Substitutions in a minibinder against a bacterial NADH:ubiquinone oxidoreductase intermediate-associated protein 30 domain-containing protein

Target sequence: MINITEDMRRQYKLLFDFSLPSEEKRWETMTDEVMGGVSQSQMLITSNKTAIFHGEVSLENYGGFASIRTRPQEYQLDDFAGISLRVKGDGKKYRLRLRTDDEFEGVAYQAGFTTRSEKWIIVNLPFNEFIPVFRGRVVSEAPKLEAGHIRRIGFMIADKQAGPFALEIEWVKAYTENDS

Starting binder sequence: DDEYDEEPYKRFEKLLEELEKIYEEYKELLKDKSAKKLNEELKDKIDWLEEYLDLAYYALDDYLE

The predicted pose of the binder on its target:
Amino acid sequence: MINITEDMRRQYKLLFDFSLPSEEKRWETMTDEVMGGVSQSQMLITSNKTAIFHGEVSLENYGGFASIRTRPQEYQLDDFAGISLRVKGDGKKYRLRLRTDDEFEGVAYQAGFTTRSEKWIIVNLPFNEFIPVFRGRVVSEAPKLEAGHIRRIGFMIADKQAGPFALEIEWVKAYTENDS
Amino acid sequence: DDEYDEEPYKRFEKLLEELEKIYEEYKELLKDKSAKKLNEELKDKIDWLEEYLDLAYYALDDYLE
């Protein structure tokens, strides 16, 4: 016999399992170090089964970003409306970045969110509010984000926010707006 | 003819333009499917350059504005 708990308002799909220490290896960091910047970042799984994206952003040598993203994988999000996050931050602004399997087009889709220092919040990022960007610029002519084509999910900090940063993530889920 | 530090962010911008050319060259090489293992490695490099160039220009545009 299977007990199915009725969803309150939305259906959710968990995207990452932070109870698994091996999850750390499925994320890759990318910072401005390659171009001579000195920003640093890591993603670590904590003993409380959360992930922490942390490091330091430096504006030296024309740098100013730190990021981390998944290896490419299938998420099967065709019928979902957005991404929901439970996070504890430092008061800084972060961006969720999405890449699709539309090869070599180069467009990423991103949505920003502001955290509260040392407080857990839930952030809902509807797919239709993600902004298409290419080479640091918004591209209004870009294709509409196709949620079923999402293959990489990542976090970024930039926007001249120098200094230490930390974003703790309890869960990342895709959500629907209804059951029909 | 190349004064190295009069506008140092222009030199950095030029390096990003050179990386963009390498990225485009790698995409052209990927169209040749005859070397499967090399093409897999090249695809990983292309994916990396694509993201890196986005983030690097993002930071540079913030700096220049």
């Amino acid at each position: 016999m299977i007990n199915i708990t009725e969803d309150m308002r939305r259906q959710y799909k968990l995207l990452f399992d932070f109870s698994l220490p091996s999850e750390e290896k499925r994320w890759e960091t990318m910072t401005d170090e390659v171009m001579g910047g000195v920003s640093q970042s890591q993603m670590l799984i904590t003993s409380n089964k959360t992930a922490i994206f942390h490091g330091e952003v430096s504006l030296e040598n024309y740098g100013g970003f730190a990021s981390i993203r998944t290896r490419p994988q299938e998420y099967q999000l065709d019928d979902f409306a957005g991404i929901s996050l439970r996070v504890k931050g430092d008061g800084k602004k972060y961006r969720l970045r999405l890449r699709t399997d539309d090869e070599f087009e180069g467009v990423a889709y991103q949505a920003g969110f502001t955290t509260r220092s040392e407080k857990w919040i839930i952030v809902n990022l509807p797919f239709n509010e993600f902004i298409p960007v290419f080479r640091g610029r918004v591209v209004s002519e870009a294709p509409k984000l196709e949620a079923g084509h999402i293959r990489r999910i990542g976090f970024m900090i930039a926007d001249k926010q120098a200094g230490p940063f930390a974003l703790e993530i309890e869960w990342v889920k895709a959500y629907t707006e209804n059951d029909s | 003819d190349d004064e190295y530090d009069e506008e140092p962010y222009k030199r950095f911008e030029k390096l990003l333009e050179e990386l963009e050319k390498i990225y485009e060259e790698y995409k052209e090489l990927l169209k040749d499917k005859s070397a499967k293992k090399l093409n897999e490695e090249l695809k990983d490099k292309i994916d990396w350059l694509e993201e890196y160039l986005d983030l690097a220009y993002y930071a540079l545009d913030d700096y220049l504005e």

All structures and changes in binding described here came from prediction, with no experimental measurement.

The first variant, D47E+E51A+D54E+Y58L, gave a predicted loss relative to the starting sequence. All four positions lay on the binder's second helix. Asp47 had paired with target Arg152, Glu51 and Asp54 with a cluster including target Arg97 and Arg99, and Tyr58 had hydrogen-bonded to target Arg95 and Asp159. The variant could not be placed reliably, but removing one carboxylate and lengthening two others may have upset the fit to these arginines.

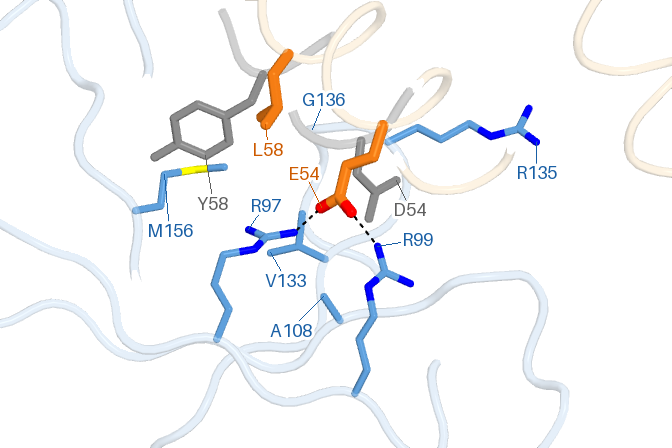
D54E and Y58L near target Arg97, Arg99, Arg135 and Met156, with old side chains gray, new ones orange and target residues blue. Here and below, any dashes link polar atoms that lie close in one sampled model; some don't hold up in repeat predictions, and the text doesn't count them.

E50T+Y52M was predicted to be tolerated. Binder Thr50 stayed against target Gly106 but gave up the glutamate's salt bridge to Arg99. Binder Met52 still covered target Met30, Val34 and Phe65, without the tyrosine's hydrogen bond to the Met35 backbone. Neither polar contact seemed essential, and the starting sequence remained the parent sequence.

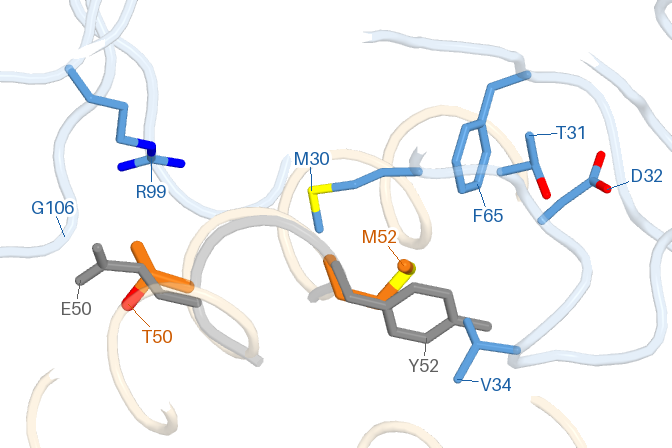
Y52M and E50T with target Met30, Val34, Phe65, Arg99 and Gly106.

A predicted loss followed from K43Q+E51R, which was dropped. Binder Lys43 had formed a salt bridge with target Glu103, and binder Glu51 had paired with target Arg69, Arg97 and Arg99. No dependable pose emerged, though placing another positive charge among those arginines was a likely cause.

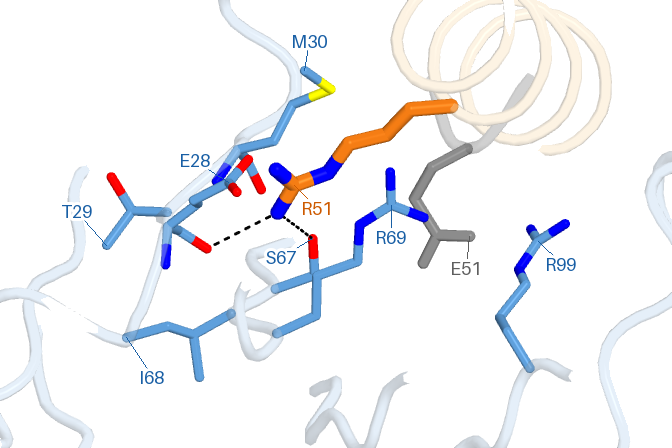
E51R near target Met30, Arg69 and Arg99.

D47N+Y58R left predicted binding about level and was not kept. Binder Asn47 met target Arg152 through a hydrogen bond instead of a salt bridge. Binder Arg58 bonded to the backbone of target Gly136, abandoning the tyrosine's links to Arg95 and Asp159. Apparently neither the charge at 47 nor the ring at 58 was required.

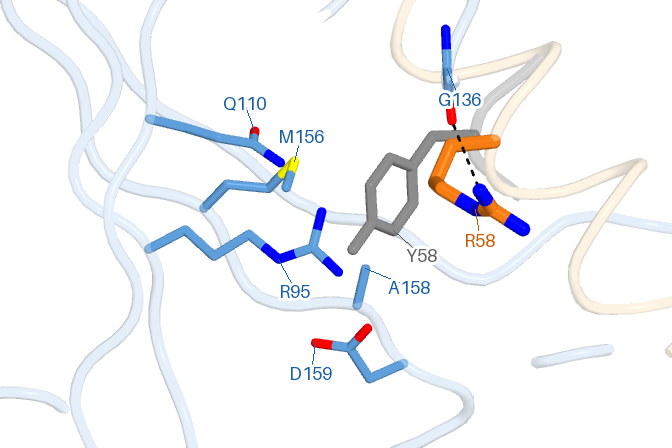
Y58R among target Arg95, Gly136, Met156 and Asp159.

Y63E+E65R, at the binder's C-terminus, was also predicted to be tolerated, and the parent sequence stood. Binder Glu63 lost the contact that the tyrosine had made with target Tyr62. Position 65 only grazed the target, at Lys160 before and at Gly136 and Arg137 afterward, so it probably contributed little in either form.

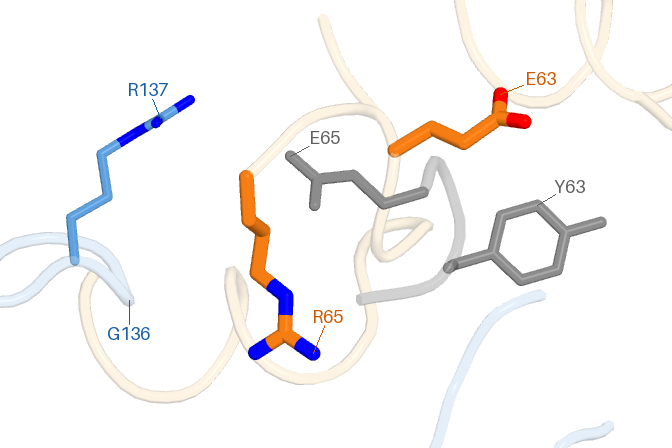
E65R and Y63E with target Gly136 and Arg137, the old binder overlaid on the new pose.

L15R+D47S produced a large predicted gain and became the parent sequence. On the binder's first helix, Leu15 had made no lasting contact, whereas Arg15 lay against target Val34 and Met35, a surface suited to its long aliphatic stem. Binder Ser47 traded the aspartate's salt bridge for hydrogen bonds to target Arg69 and Arg152. Binder Asp44 now paired with that Arg152, while binder Pro8 and Leu16 reached target Asn61 and Met35, respectively. Closer engagement of the first helix may have helped, but the two substitutions were not tested separately.

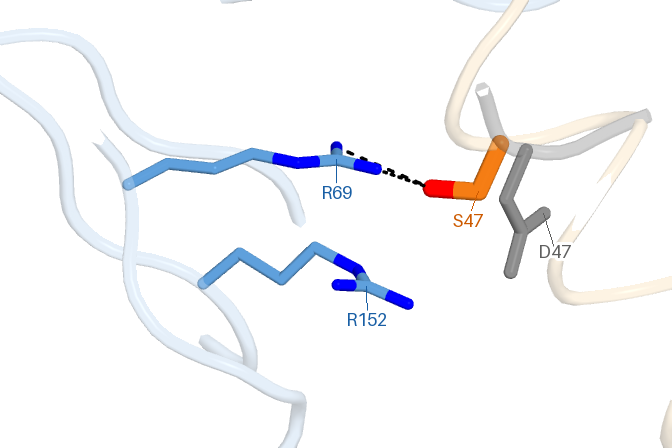
D47S beside target Arg69 and Arg152.

Against this new parent sequence, Y9F+S47T+Y52E+Y63F was predicted to be damaging and was discarded. Binder Phe9 drew back from target Tyr62, although binder Phe63 kept its hold on that ring. Thr47 of the binder lost the hydrogen bond to target Arg152. Binder Glu52 retained target Met30 and Val34 but lost Thr31, Met35 and Phe65, and a carboxylate on this largely nonpolar patch was a plausible liability.

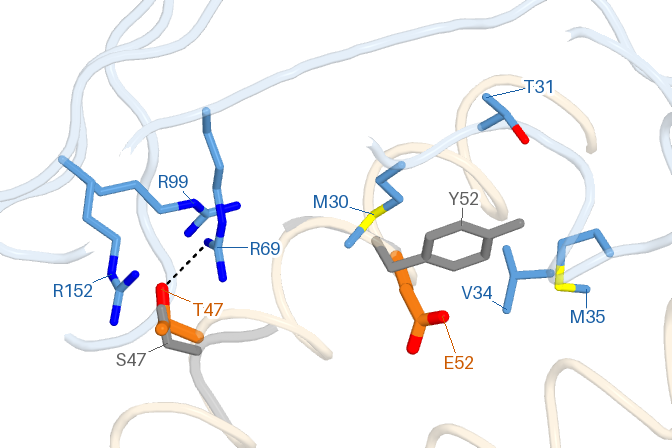
Y52E and S47T with target Met30, Val34, Met35, Arg69 and Arg152.

E6V+R15G+L55Y+D61W brought a large predicted loss and went no further. Binder position 6 stayed clear of the target. Binder Tyr55 kept the leucine's contacts and added hydrogen bonds to target Ser67 and Arg97, while binder Trp61 replaced a salt bridge to target Arg137 with packing there and a bond to the Arg135 backbone. Gly15, however, lost target Val34 and Met35, and binder Pro8, Phe12 and Leu16 also shed contacts. Glycine may have weakened the first helix, or the bulkier residues may have displaced it.

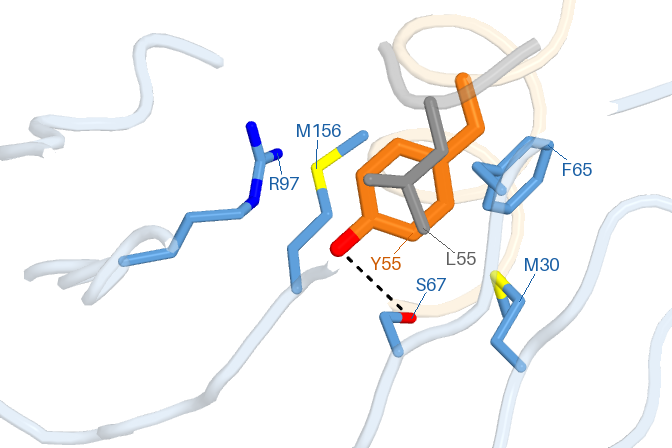
L55Y among target Met30, Phe65, Ser67, Arg97 and Met156.

I46A+Y52M+Y63H was predicted to be advantageous and was adopted as the parent sequence. Binder position 46 had no steady target contact before or after. Binder Met52 again covered target Met30, Val34 and Phe65, forgoing the tyrosine's bonds to the target backbone. Binder His63 kept the contact with target Tyr62 and added hydrogen bonds to the backbone of target Leu59 and Gly63. Because Y52M had earlier appeared in a neutral variant, the histidine's grip on this loop was an appealing, unproven explanation.

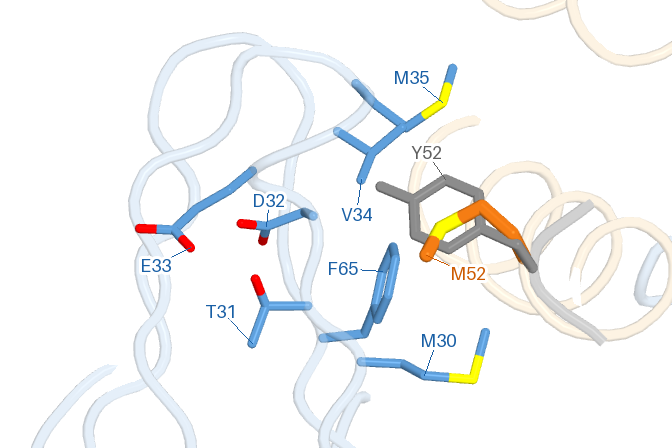
Y52M against target Met30, Val34, Met35 and Phe65.

With P8F+R15P+S47N+Y57L came a large predicted loss, and it was set aside. Binder Phe8 lost the proline's contacts with target Asn61 and Tyr62, and binder Pro15 lost the arginine's with target Val34 and Met35. On the second helix, Asn47 still bonded to target Arg69 and Arg152, and Leu57 still lay on target Arg135. The damage therefore seemed to center on the first helix, where a proline at 15 would interrupt helical hydrogen bonding.

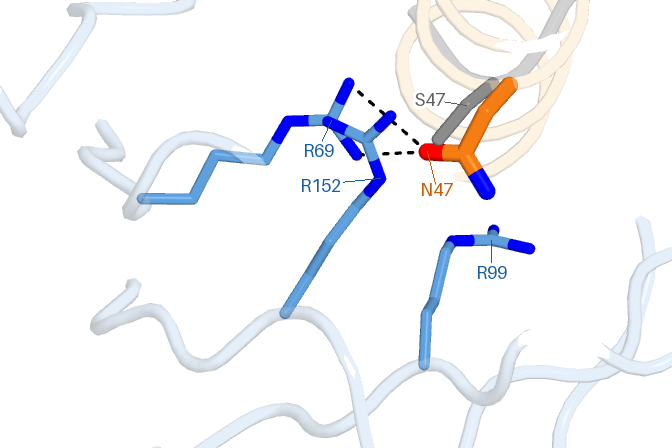
S47N near target Arg69, Arg99 and Arg152.

E20L+L60E was predicted to be severely damaging and was not retained. Binder Leu20 could not keep the glutamate's salt bridge with target Arg135, although binder Glu17 and Glu50 took up that arginine. Binder position 60 exchanged a marginal contact with target Tyr62 for one with Lys160. These local changes hardly explained so large an effect, but the first helix also lost packing on target Met35 and Tyr62, suggesting a wider shift.

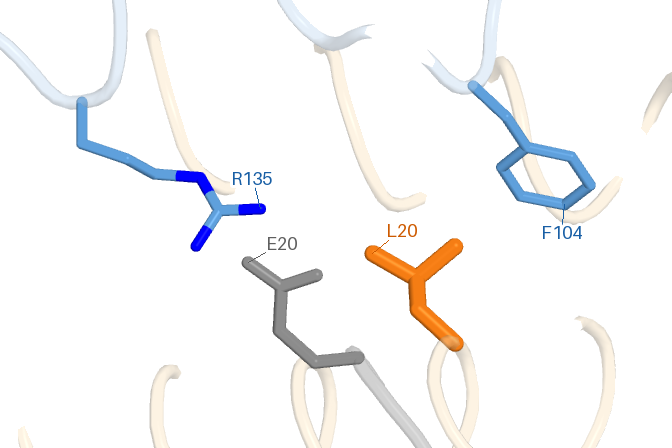
E20L near target Phe104 and Arg135, the old binder overlaid on the new pose.

K27H+D54H+Y57D likewise gave a large predicted loss, leaving the parent sequence unchanged. Binder Lys27 had paired with target Glu105, and binder Tyr57 had rested on target Arg135. Binder Asp54 had combined a salt bridge to target Arg97 with hydrogen bonds to the backbone of Arg135 and Gly136, an arrangement histidine would struggle to copy. The variant's position on the target was too uncertain to confirm this.

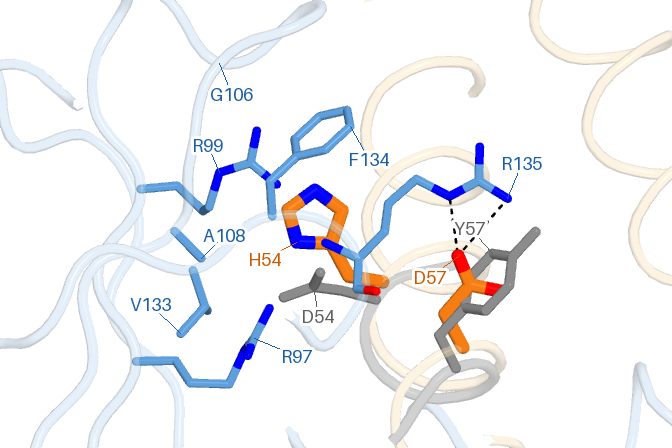
D54H and Y57D near target Arg97, Arg99, Phe134 and Arg135.

P8Y+W48V+L53D was rejected with a large predicted loss. Binder Pro8 had sat against target Asn61 and Tyr62, Trp48 against target Met30 and Val34, and Leu53 against target Arg135. Again there was no trustworthy model of the complex. Valine probably covered too little of the tryptophan's site, and aspartate, despite its complementary charge, would be a poor replacement for leucine's packing on the arginine.

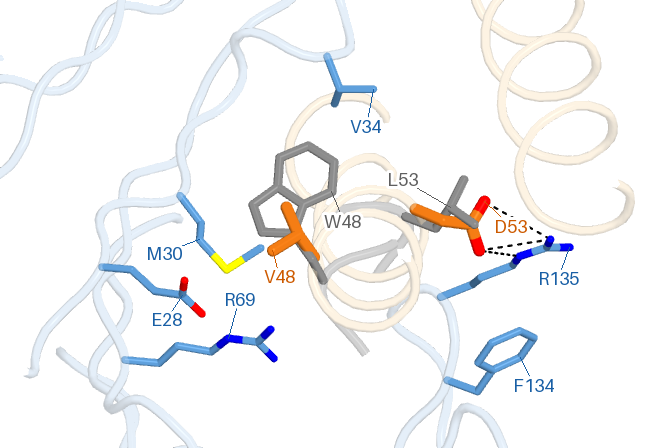
W48V and L53D near target Met30, Val34 and Arg135.

Y9K+F12W+D44E+D62Q yielded a predicted gain and was carried forward as the parent sequence. Binder Lys9 kept the contact with target Tyr62. Where binder Phe12 had touched target Met35 and Tyr62, the larger Trp12 also reached target Asp32, Gly63 and Phe65. Binder Glu44 preserved the salt bridge to target Arg152, though it came close to the like charge of Glu28. Binder Gln62 still held target Lys160 while removing a negative charge beside Asp159. Fuller packing and reduced repulsion at Asp159 could both have contributed.

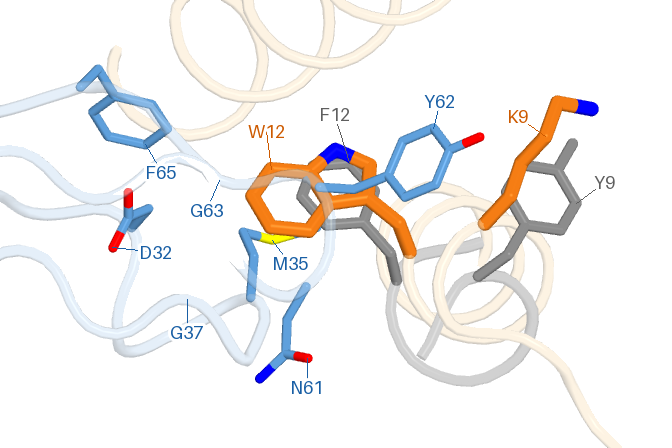
F12W and Y9K with target Asp32, Met35, Tyr62, Gly63 and Phe65.

K27L+W48F+Y58I was predicted to be tolerated but did not replace the parent sequence. Binder Leu27 kept target Phe104 and added Glu105, and binder Phe48 covered target Met30 and Val34 as the tryptophan had. Binder Ile58 gave up the hydrogen bonds to target Arg95 and Asp159 and settled on Met156. New contacts, including binder Leu19 with target Met35, may have compensated.

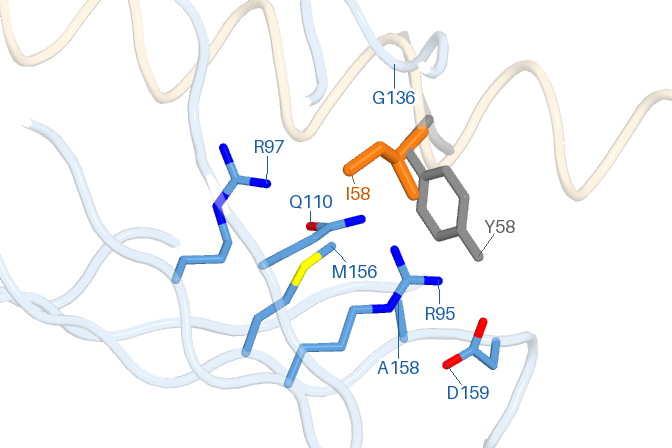
Y58I among target Arg95, Met156, Ala158 and Asp159.

For K33Y+E50V+D54M, the result was a large predicted loss, and it was discarded. Binder position 33, in the loop between the helices, remained away from the target. Binder Val50 kept only packing on target Gly106, much as threonine had in a tolerated variant. Binder Met54 lay against target Arg97, Val133, Arg135 and Gly136, but without the aspartate's salt bridge or hydrogen bonds. Position 54 was thus the likelier cause, though losing both acids together may have mattered.

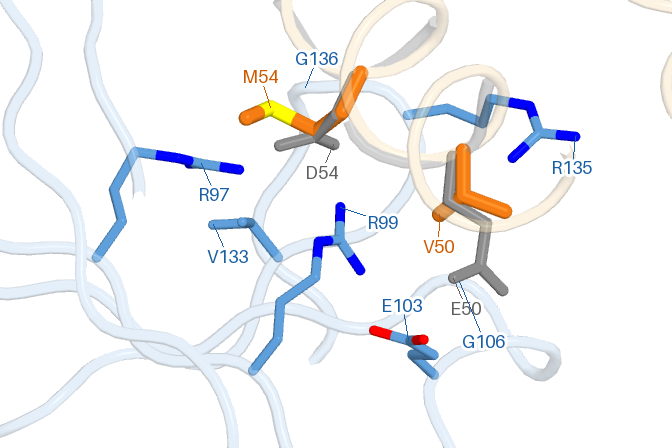
D54M and E50V with target Arg97, Arg99, Gly106, Arg135 and Gly136.

The best design carried Y9K+F12W+L15R+D44E+I46A+D47S+Y52M+D62Q+Y63H, with a confidently modelled interface and a large predicted gain over the start.

Final binder sequence: DDEYDEEPKKRWEKRLEELEKIYEEYKELLKDKSAKKLNEELKEKASWLEEMLDLAYYALDQHLE

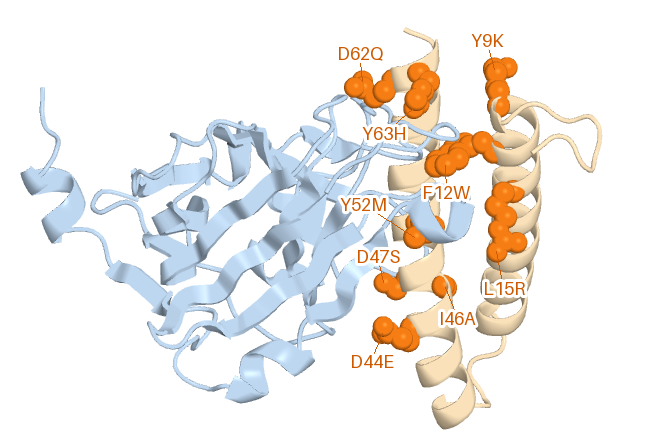
The final complex, with the target pale blue, the binder pale orange and side chains that differ from the start as orange spheres.

The predictions favored a binder that met the target's arginine cluster with well-placed acids. Binder Glu51 and Asp54 faced target Arg97 and its neighbors, and every variant that replaced either showed a predicted loss, even one with glutamate at 54. A small polar serine at binder position 47 suited target Arg69 and Arg152, supported by an acid at 44. Target Arg135 was met by binder Glu20 and by packing from Leu53 and Tyr57.

The predictions also favored broad coverage of target Met30, Val34, Met35, Tyr62 and Phe65. The binder supplied Pro8, a large aromatic at 12, the long Arg15, tryptophan or phenylalanine at 48, methionine or tyrosine at 52, and Leu55. Near its C-terminus, a neutral Gln62 and a hydrogen-bonding His63 accompanied predicted gains, while position 58 accepted quite different side chains.

Since substitutions always came in groups, these preferences remained inferences. On that footing, the predictions argued against glycine or proline at binder position 15, aromatics at 8, a small residue at 48, leucine at 20, acids at 52, 53, 57 or 60, and above all the loss of the carboxylates at 51 and 54.